The surface this nanobody covers is built from several strands, a helix and neighboring loops of an iron-sulfur cluster assembly accessory protein from Thermodesulfobacteriota. It offers exposed strand backbone and a hydrophobic patch, bordered by arginines and acidic side chains.

Target sequence: MLEITVSAEVVKKFKSILSEENNEDAVFRIRETKVGGGCKSHMELRVGIDEREDPDEEQEIKVDGLPFVVSNEVIDSYGEKFSVAADENGMPAVKTPGRMPDCTRPSCSLGSA

Starting nanobody: EVQLVESGGGLVQPGGSLTLSCAASGFTVRNDRMAWYRQAPGKKRELVAYIGRKGFKYYMDSVKGRFTISRDNAKNSVYLQMNSLRAEDTAVYYCAKAEFYDLGGGDDYVDYWGQGTLVTVSS

Structure prediction before any mutation:
């Protein structure tokens, strides 16, 4: 079952984002994102702003009233548990503890970063 | 070929206004996510404003109420109206097209950047 833990600091910031106009379809999406350019690119988990897309291909969960979505493919790759907390710069960062004692989240998302 | 061409930058006094334009070619802005980023000297590029496919708009906290992103589908262009400008808004501003707009401050997922237009806010 999809579980997303969000720090209170991030919840407050994200609620401010959703106070904007035209937010009926707005969601916070956790996905793999290519990081780095050229021959040194790699994949990481990131949280970004997006709009709802295909309900058959993604799962939505509410966290403190905030809509988060994660695709079925990301769940298959990284498990069902994610956390979002502010980093040292106050910016949202995504972590996954993994489903089992195998702590492979960096290798699952990037492999060669 | 996708191209993004920014214009409208320049020197302006604090409290002044500028309108930045981004003319797009090689794709239709109507069907895409578009954003403005900026980079101040010695800092990483940061997301300033975003407009989604369905019209959802996002602004970084420091520009809320002062900046407005918009799109003109007839001209295949995106705009950033900047009002009540402050010295801290001094930066090179970039139009961007990406498949994903990261709230964690990263810009490595941007597929296409414009060349940038310099905005200097100085008395």
């Amino acid at each position: 079952m999809l579980e997303i833990t969000v720090s209170a600091e991030v919840v407050k910031k994200f609620k401010s984002i959703l106070s904007e106009e035209n937010n009926e379809d707005a969601v916070f999406r956790i996905r793999e994102t290519k990081v780095g350019g050229g021959c040194k690119s790699h994949m990481e988990l990131r949280v970004g702003i997006d709009e709802r897309e295909d309900p058959d291909e993604e799962q939505e969960i509410k966290v403190d009233g905030l809509p988060f979505v994660v695709s079925n493919e990301v769940i298959d790759s990284y498990g069902e548990k994610f956390s979002v907390a502010a980093d040292e710069n106050g910016m949202p960062a995504v972590k996954t503890p993994g489903r089992m004692p195998d702590c492979t989240r960096p290798s699952c998302s990037l492999g060669s970063a | 070929e996708v191209q993004l061409v920014e214009s409208g930058g320049g020197l302006v006094q604090p409290g002044g206004s500028l309108t930045l334009s981004c003319a797009a070619s090689g794709f239709t802005v109507r069907n895409d996510r578009m954003a403005w980023y900026r980079q101040a000297p010695g800092k990483k590029r940061e997301l300033v404003a975003y407009i989604g496919r369905k019209g959802f708009k996002y602004y970084m906290d420091s520009v809320k109420g002062r900046f407005t992103i918009s799109r003109d589908n007839a001209k295949n262009s995106v705009y950033l109206q900047m009002n009540s400008l402050r010295a801290e808004d001094t930066a090179v501003y970039y139009c961007a097209k990406a498949e994903f707009y990261d709230l964690g401050g990263g810009d490595d997922y941007v597929d296409y950047w414009g060349q940038g237009t310099l905005v200097t806010v100085s008395s």

All structures and outcomes here are computed rather than measured, so read every effect on binding as a prediction. Numbering is sequential along each chain and follows no antibody scheme. Each step mutates the incumbent, the best binder so far.

At the start, the binder's CDR3 lies along a target strand, with Tyr101 and Leu103 making backbone hydrogen bonds to target Ile49 and Val47. Binder Phe100 rests among the target's arginines, while Leu103 meets the hydrophobic patch. CDR2 covers the area around target Ile49 and Glu51, and Arg33 of CDR1 pairs with nearby acids.

Against the incumbent, R33H/G52R likely loses on binding. Binder Arg33 forms salt bridges with target Asp50 and Glu53, which a mostly neutral histidine would struggle to keep. Binder Gly52 lies just against target Glu51, where an arginine may not fit. The mutant cannot be placed reliably on the target, so both explanations are conjecture.

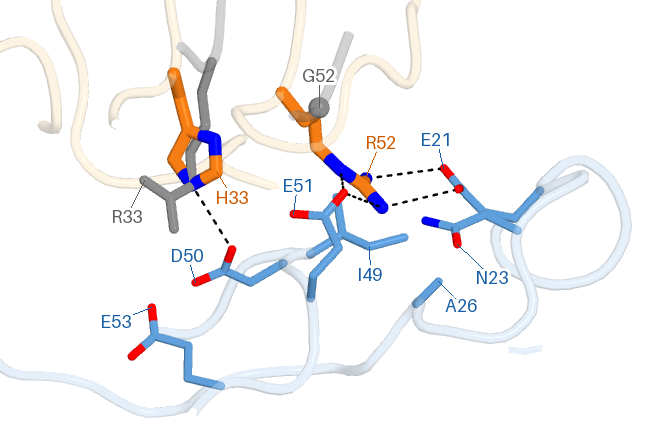
G52R and R33H near target Ile49, Asp50, Glu51 and Glu53, with old side chains in gray, new ones in orange and target residues in blue. Throughout, dashed lines are the polar contacts of just the one model drawn; a bond that most other predictions lack is treated as absent in the text.

Y58P/G105K, when compared with the incumbent, produces roughly equivalent predicted binding. In CDR2, proline gives up the tyrosine's contacts with target Ile17 and Ile49. In CDR3, lysine settles against target Met91, which the glycine only grazes. A loss and a gain may cancel, or neither may matter much. The starting design stays.

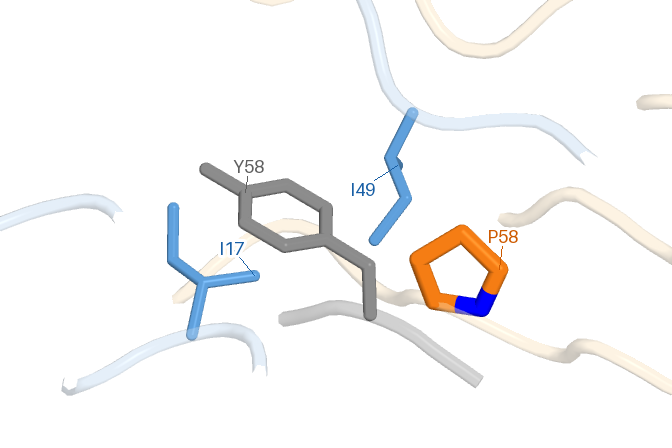
Y58P beside target Ile17 and Ile49.

The G52R/D108Q change seems to hurt predicted binding badly. Binder Asp108 only brushes target Lys34, Val35 and Gly36, and the mutant yields no trustworthy complex to inspect. Both losing steps so far contain G52R, which suggests that this CDR2 position has little room, although the arginine is never tested alone.

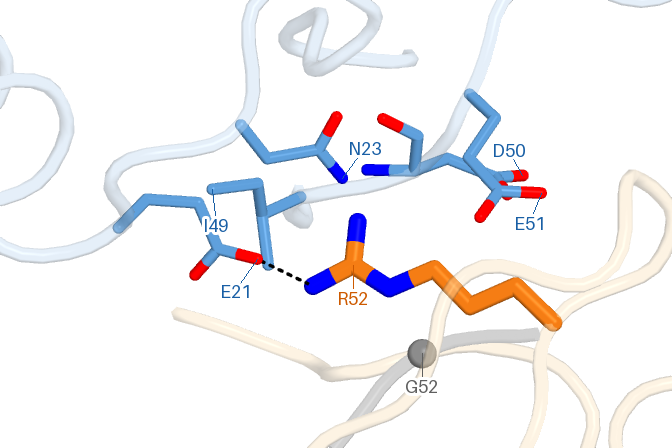
G52R with target Glu21, Asn23, Ile49, Asp50 and Glu51.

What is modeled next is F100W, and it appears to leave binding about where it was. The larger ring still lies on target Arg31, Arg46, Val47 and Gly48, trading Arg29 for Asp50, while binder Glu99 loses its salt bridge to target Arg31. Arginines offer broad faces to aromatic rings, and either ring seems to serve. The incumbent keeps phenylalanine.

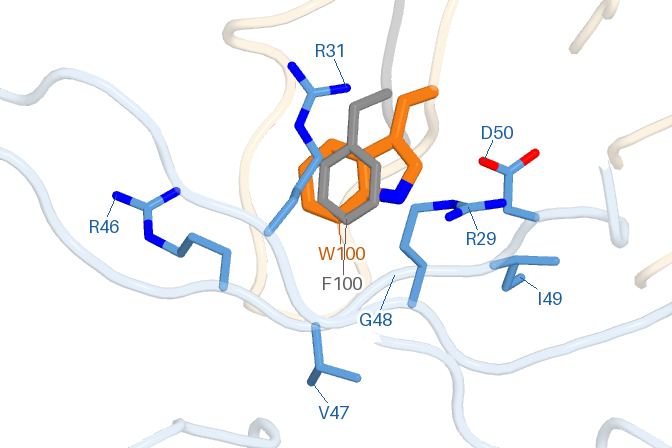
F100W among target Arg29, Arg31, Arg46 and Asp50.

Think of D32Y as a neutral mutation for predicted binding. Neither aspartate nor tyrosine at this CDR1 position makes lasting contact with the target, which probably explains why so large a chemical change passes unnoticed. It is not carried forward.

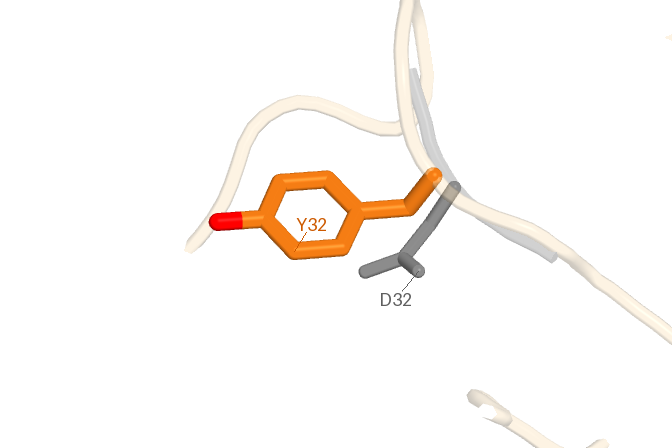
D32Y, with no target residue near enough to draw.

Against the incumbent, R53K/G106L likely ties on binding. Lysine keeps the backbone hydrogen bond from binder position 53 to target Glu51 and adds a salt bridge to Glu53, while the new CDR3 leucine leans on target Arg46. Meanwhile binder Phe56 and Tyr58 lose some packing. The added contacts bring no net benefit, perhaps partly because charged groups must shed water to pair, and neither mutation is kept.

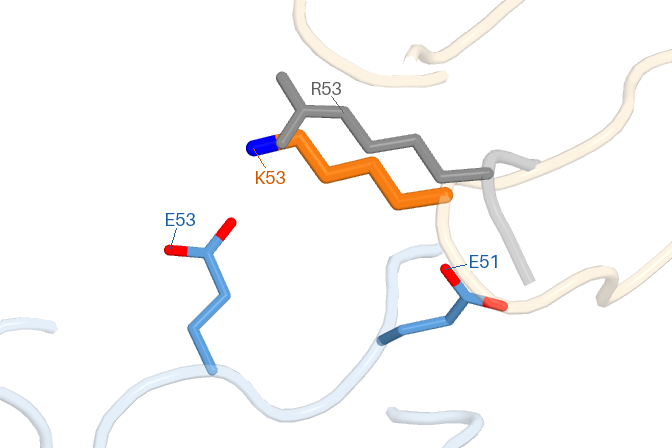
R53K next to target Glu51 and Glu53.

F100W/D102I is predicted to produce binding equivalent to the incumbent's. Tryptophan this time covers the same target residues as phenylalanine. Isoleucine stays against target Arg46 but cannot reproduce the aspartate's salt bridge, so that ion pair looks dispensable, at least alongside tryptophan. The incumbent is unchanged.

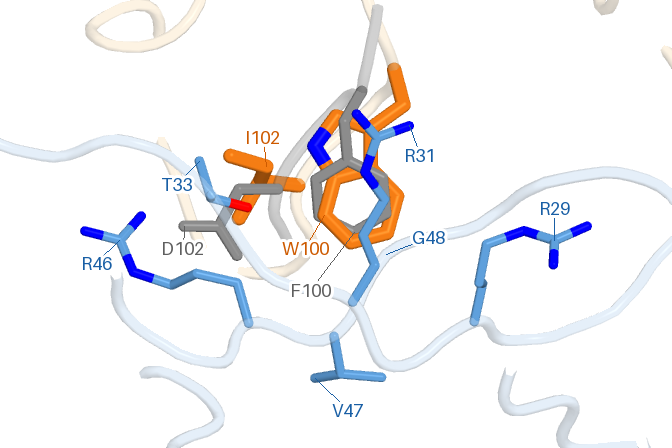
F100W and D102I with target Arg29, Arg31, Arg46 and Val47.

The L103P change seems to do little to predicted binding. Leucine touches target Phe14, Ile17, Phe28, Gly48 and Ile49. Proline retains only Phe14 and Gly48 and, having no amide hydrogen, loses the backbone bond to Val47. A tie is surprising here, though new contacts between binder Tyr109 and target Arg46 may compensate. Leucine stays.

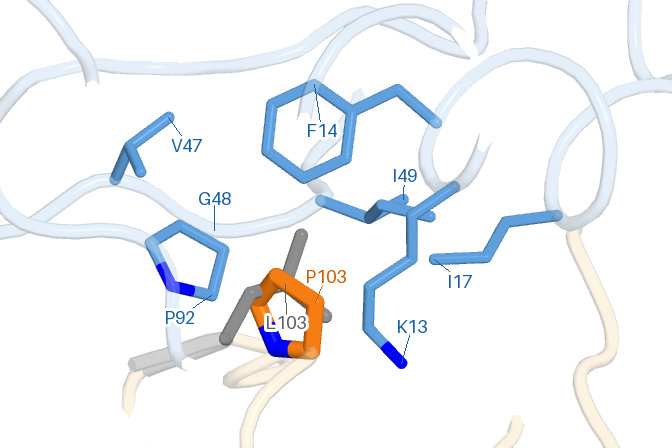
L103P facing target Phe14, Ile17, Val47 and Gly48.

With E99D/L103S modeled, binding appears essentially unaffected. The shorter acid at binder position 99 still pairs with target Arg31. Serine surrenders most of leucine's hydrophobic contacts but keeps target Phe14 and the backbone pairing with Val47, adding hydrogen bonds to target Lys13 and the Val47 backbone. Polar contacts may be standing in for lost packing. Neither mutation is adopted.

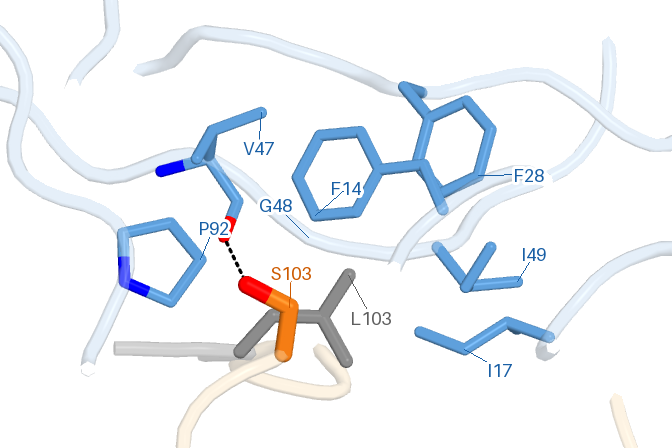
L103S near target Phe14, Ile17, Phe28 and Val47.

Think of F56L/Y109G as a large upgrade to predicted binding. In CDR2, Phe56 spreads across target Ile17, Glu20, Asn23, Ala26, Ile49 and Glu51, whereas leucine keeps just Ala26 and Glu51, including the backbone hydrogen bond to the latter. In CDR3, glycine removes a ring from target Thr33 and only skims that residue and Lys34. Binder Glu99 now packs against target Arg31 as well as pairing with it.

The contacts alone do not explain so large a gain. Smaller side chains may relieve crowding and let the loops seat better, but the credit belongs to the pair. This double mutant becomes the incumbent.

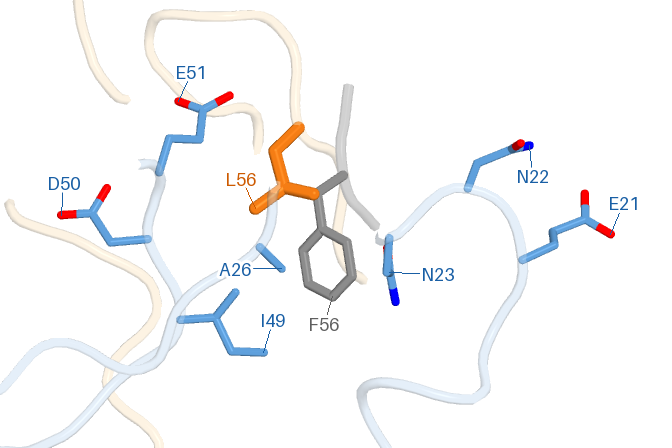
F56L among target Asn23, Ala26, Ile49 and Glu51.

Against the new incumbent, E99W/G104W likely loses on binding. Binder Trp104 reaches a broad patch that includes target Val10, Phe14, Met91 and Pro92, far more than glycine touches. Binder Trp99 lies on target Arg31 and Thr33 but forfeits glutamate's salt bridge to the first and hydrogen bond to the second. The extra coverage may not repay those polar losses, or the two bulky rings may strain CDR3.

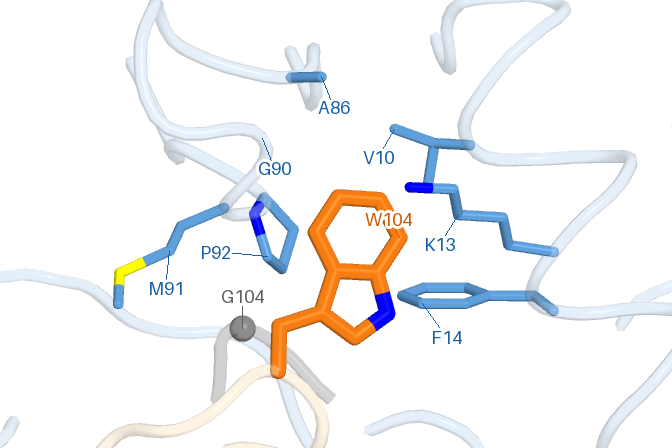
G104W by target Val10, Phe14, Met91 and Pro92, with the old binder laid onto the new pose.

F100N, when compared with the incumbent, produces looser predicted binding. Phenylalanine here spans target Arg29, Arg31, Arg46, Val47, Gly48 and Asp50, while asparagine reaches only Arg31. Binder Glu99 also loses its hydrogen bond to target Thr33. Together with the earlier tryptophan tie, this suggests that the site needs a broad, flat side chain.

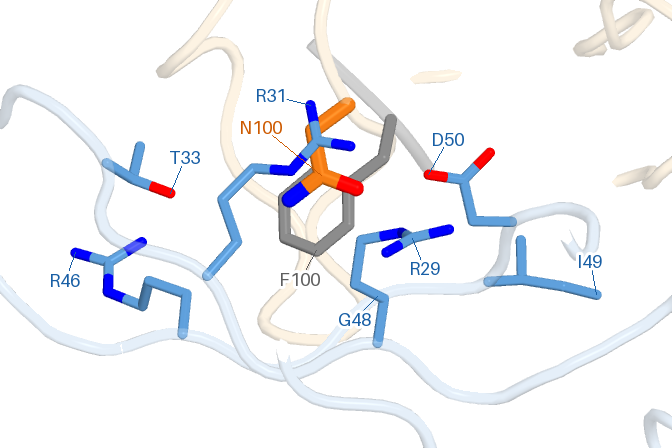
F100N amid target Arg29, Arg31, Arg46 and Asp50.

The Y101H change seems to hurt predicted binding. Both residues pair with the backbone of target Ile49 and rest against it, so the direct contacts do not explain the difference. The effect may be indirect, since binder Glu99, Phe100 and Leu56 lose contacts with target Thr33, Arg29 and Ala26, respectively. Tyrosine perhaps helps hold CDR3 in shape.

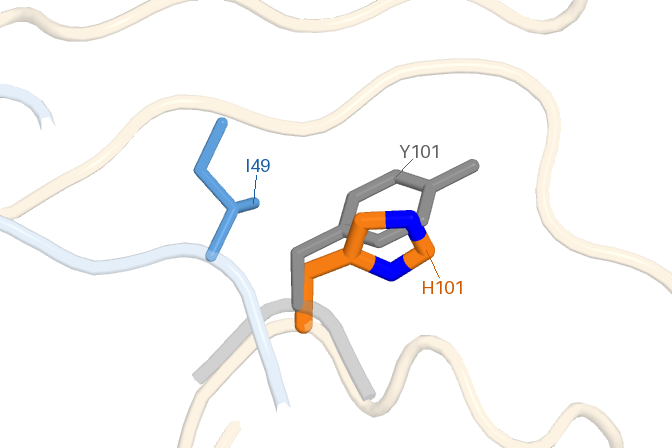
Y101H alongside target Ile49.

What is modeled in this step is G109M, and it appears to impair binding. Methionine restores packing on target Thr33, much like the original tyrosine, and binder Glu99 no longer packs against target Arg31. Because this mutation comes alone, it shows a preference for glycine over methionine here, plausibly because glycine leaves room or allows a backbone shape that larger residues resist.

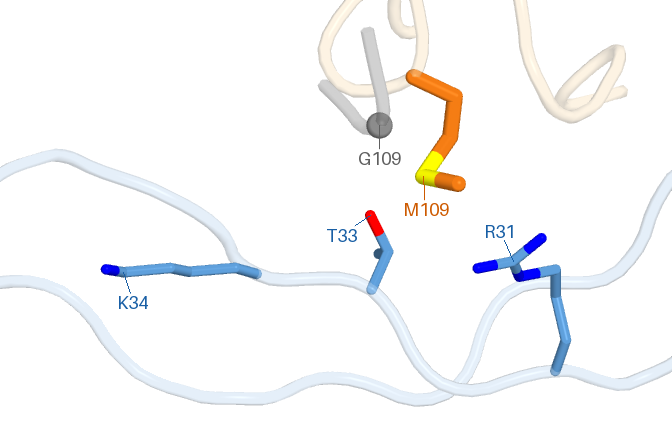
G109M near target Arg31, Thr33 and Lys34.

Think of Y58R/G105E as a downgrade to predicted binding. Arginine keeps contact with target Ile49 and gains a salt bridge to Glu21 but leaves Ile17. Glutamate lies against target Met91, which offers its charge no partner. Placing charges beside nonpolar surface may cost more than the ion pair returns, though the two mutations cannot be separated.

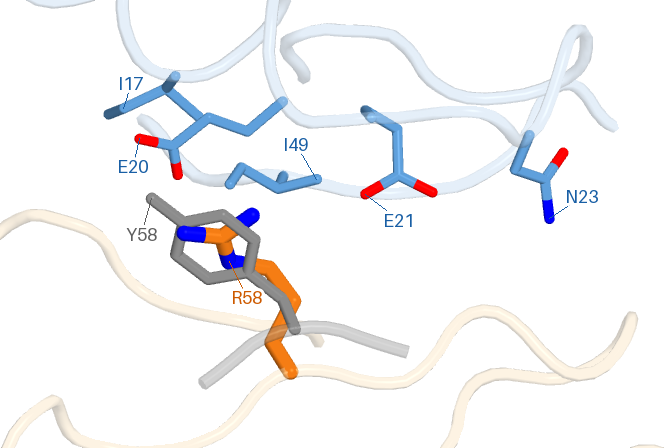
Y58R with target Ile17, Glu21 and Ile49.

Against the incumbent, L56F/E99S likely loses on binding. The restored phenylalanine adds target Asn23 and Ile49 to leucine's contacts. Serine makes a backbone hydrogen bond to target Arg31 but gives up glutamate's salt bridge and packing there, along with the bond to Thr33. Renewed bulk in CDR2, the missing charge in CDR3, or both could be responsible.

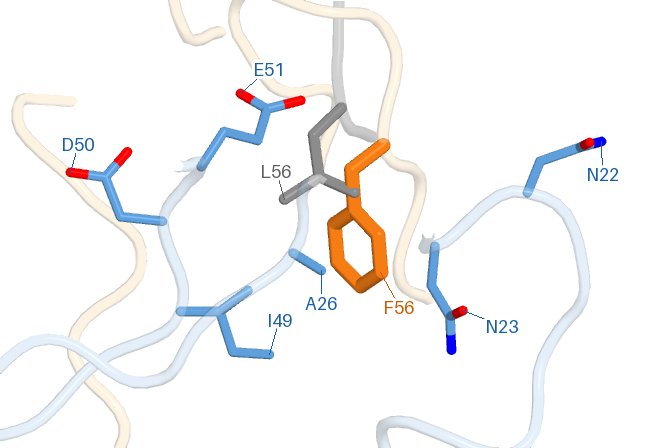
L56F beside target Asn23, Ala26, Ile49 and Glu51.

G55F/F100W is predicted to produce looser binding than the incumbent has. The new CDR2 ring lies on target Asp25, Ala26 and Glu51, while neighboring binder Leu56 loses its contact with Ala26. Tryptophan misses target Arg29 and Asp50, which Phe100 reaches. Since F100W alone ties in the starting design, suspicion falls on G55F, but that tolerance may not carry over to this incumbent.

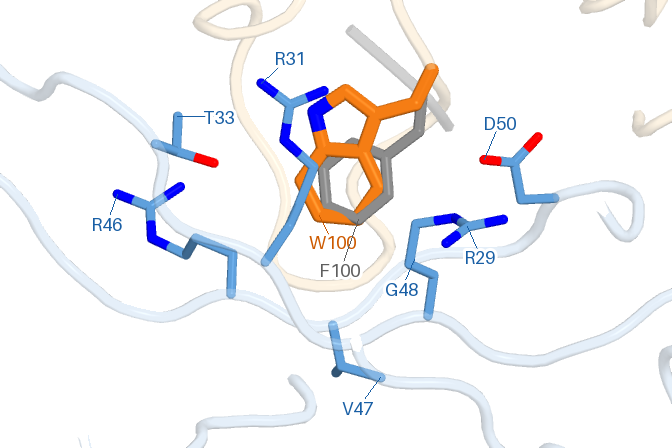
F100W against target Arg29, Arg31, Arg46 and Asp50.

The L103Q change seems to weaken predicted binding. Glutamine keeps target Phe14, Gly48 and the backbone bond to Val47, but loses Ile17, Phe28 and Ile49. Binder Tyr101 also loses its backbone pairing with target Ile49. Proline and serine are tolerated in the starting design, so lost hydrophobic contact is an incomplete explanation; the disturbed strand pairing or the different incumbent may matter.

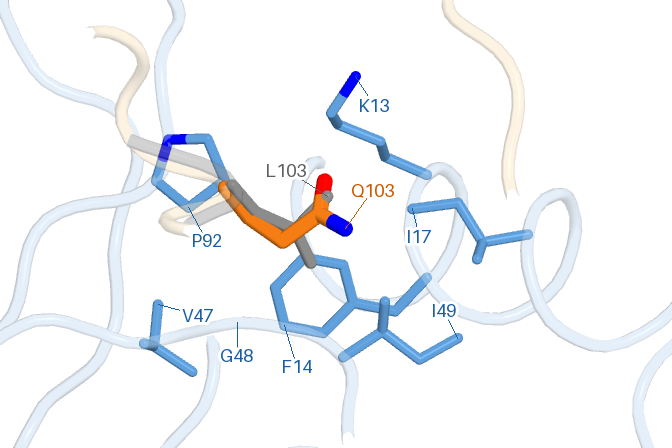
L103Q facing target Phe14, Ile17, Val47 and Ile49.

When R53F is modeled, it appears to enhance binding. The backbone hydrogen bond to target Glu51 survives, and the ring adds packing against Glu51 and Glu53. An acidic patch might seem to call for a positive charge, yet the earlier lysine variant forms a salt bridge here and only ties. Glutamates also have nonpolar stems, and covering them may be worth more. R53F joins the incumbent.

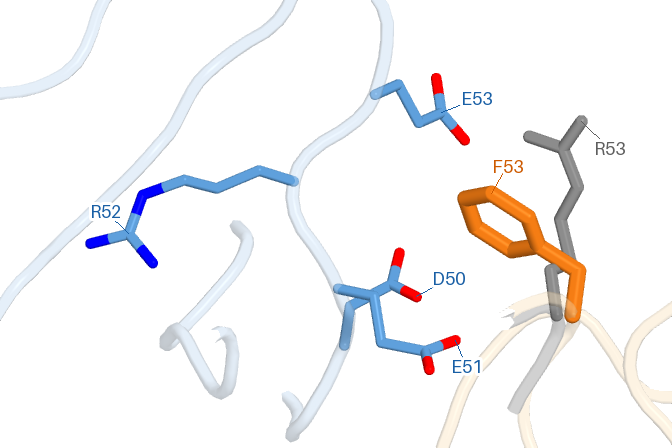
R53F with target Asp50, Glu51, Arg52 and Glu53.

The best design overall is R53F/F56L/Y109G. Its interface is modeled with confidence, and it is predicted to bind far better than the starting nanobody.

Final sequence: EVQLVESGGGLVQPGGSLTLSCAASGFTVRNDRMAWYRQAPGKKRELVAYIGFKGLKYYMDSVKGRFTISRDNAKNSVYLQMNSLRAEDTAVYYCAKAEFYDLGGGDDGVDYWGQGTLVTVSS

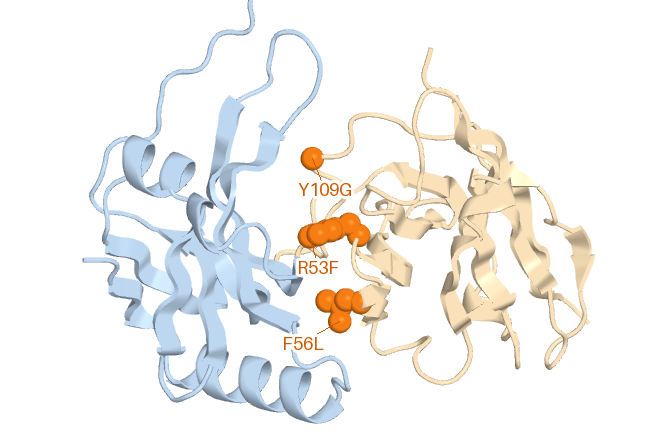
The whole final complex, with the target in pale blue, the binder in pale orange and the side chains that differ from the start as orange spheres.

The predictions favor a binder whose CDR3 pairs with the backbone of target Val47 and Ile49. Along that loop they favor an acid at position 99 for target Arg31, an aromatic ring at 100 for the arginine cluster, and tyrosine over histidine at 101. Leucine at 103 suits the patch around target Phe14, although the starting design tolerates alternatives. Glycine is preferred at binder position 109, where in the final complex it makes a backbone hydrogen bond with target Lys34.

In CDR2, the favored binder holds target Glu51 through backbone hydrogen bonds from positions 53 to 56, with phenylalanine at 53 and leucine at 56, the latter supported only in combination with other mutations. It also retains Tyr58 over target Ile17 and Ile49, and in CDR1, Arg33 opposite target Asp50 and Glu53.

The predictions argue against variants that put bulk at binder glycines 52, 55, 104 or 109, though only the last is tested alone, and against those that remove the acid at 99 or the ring at 100. On this surface, an added contact or salt bridge is no assurance of better predicted binding, and leaving the loops room to settle seems to matter as much as covering more of the target.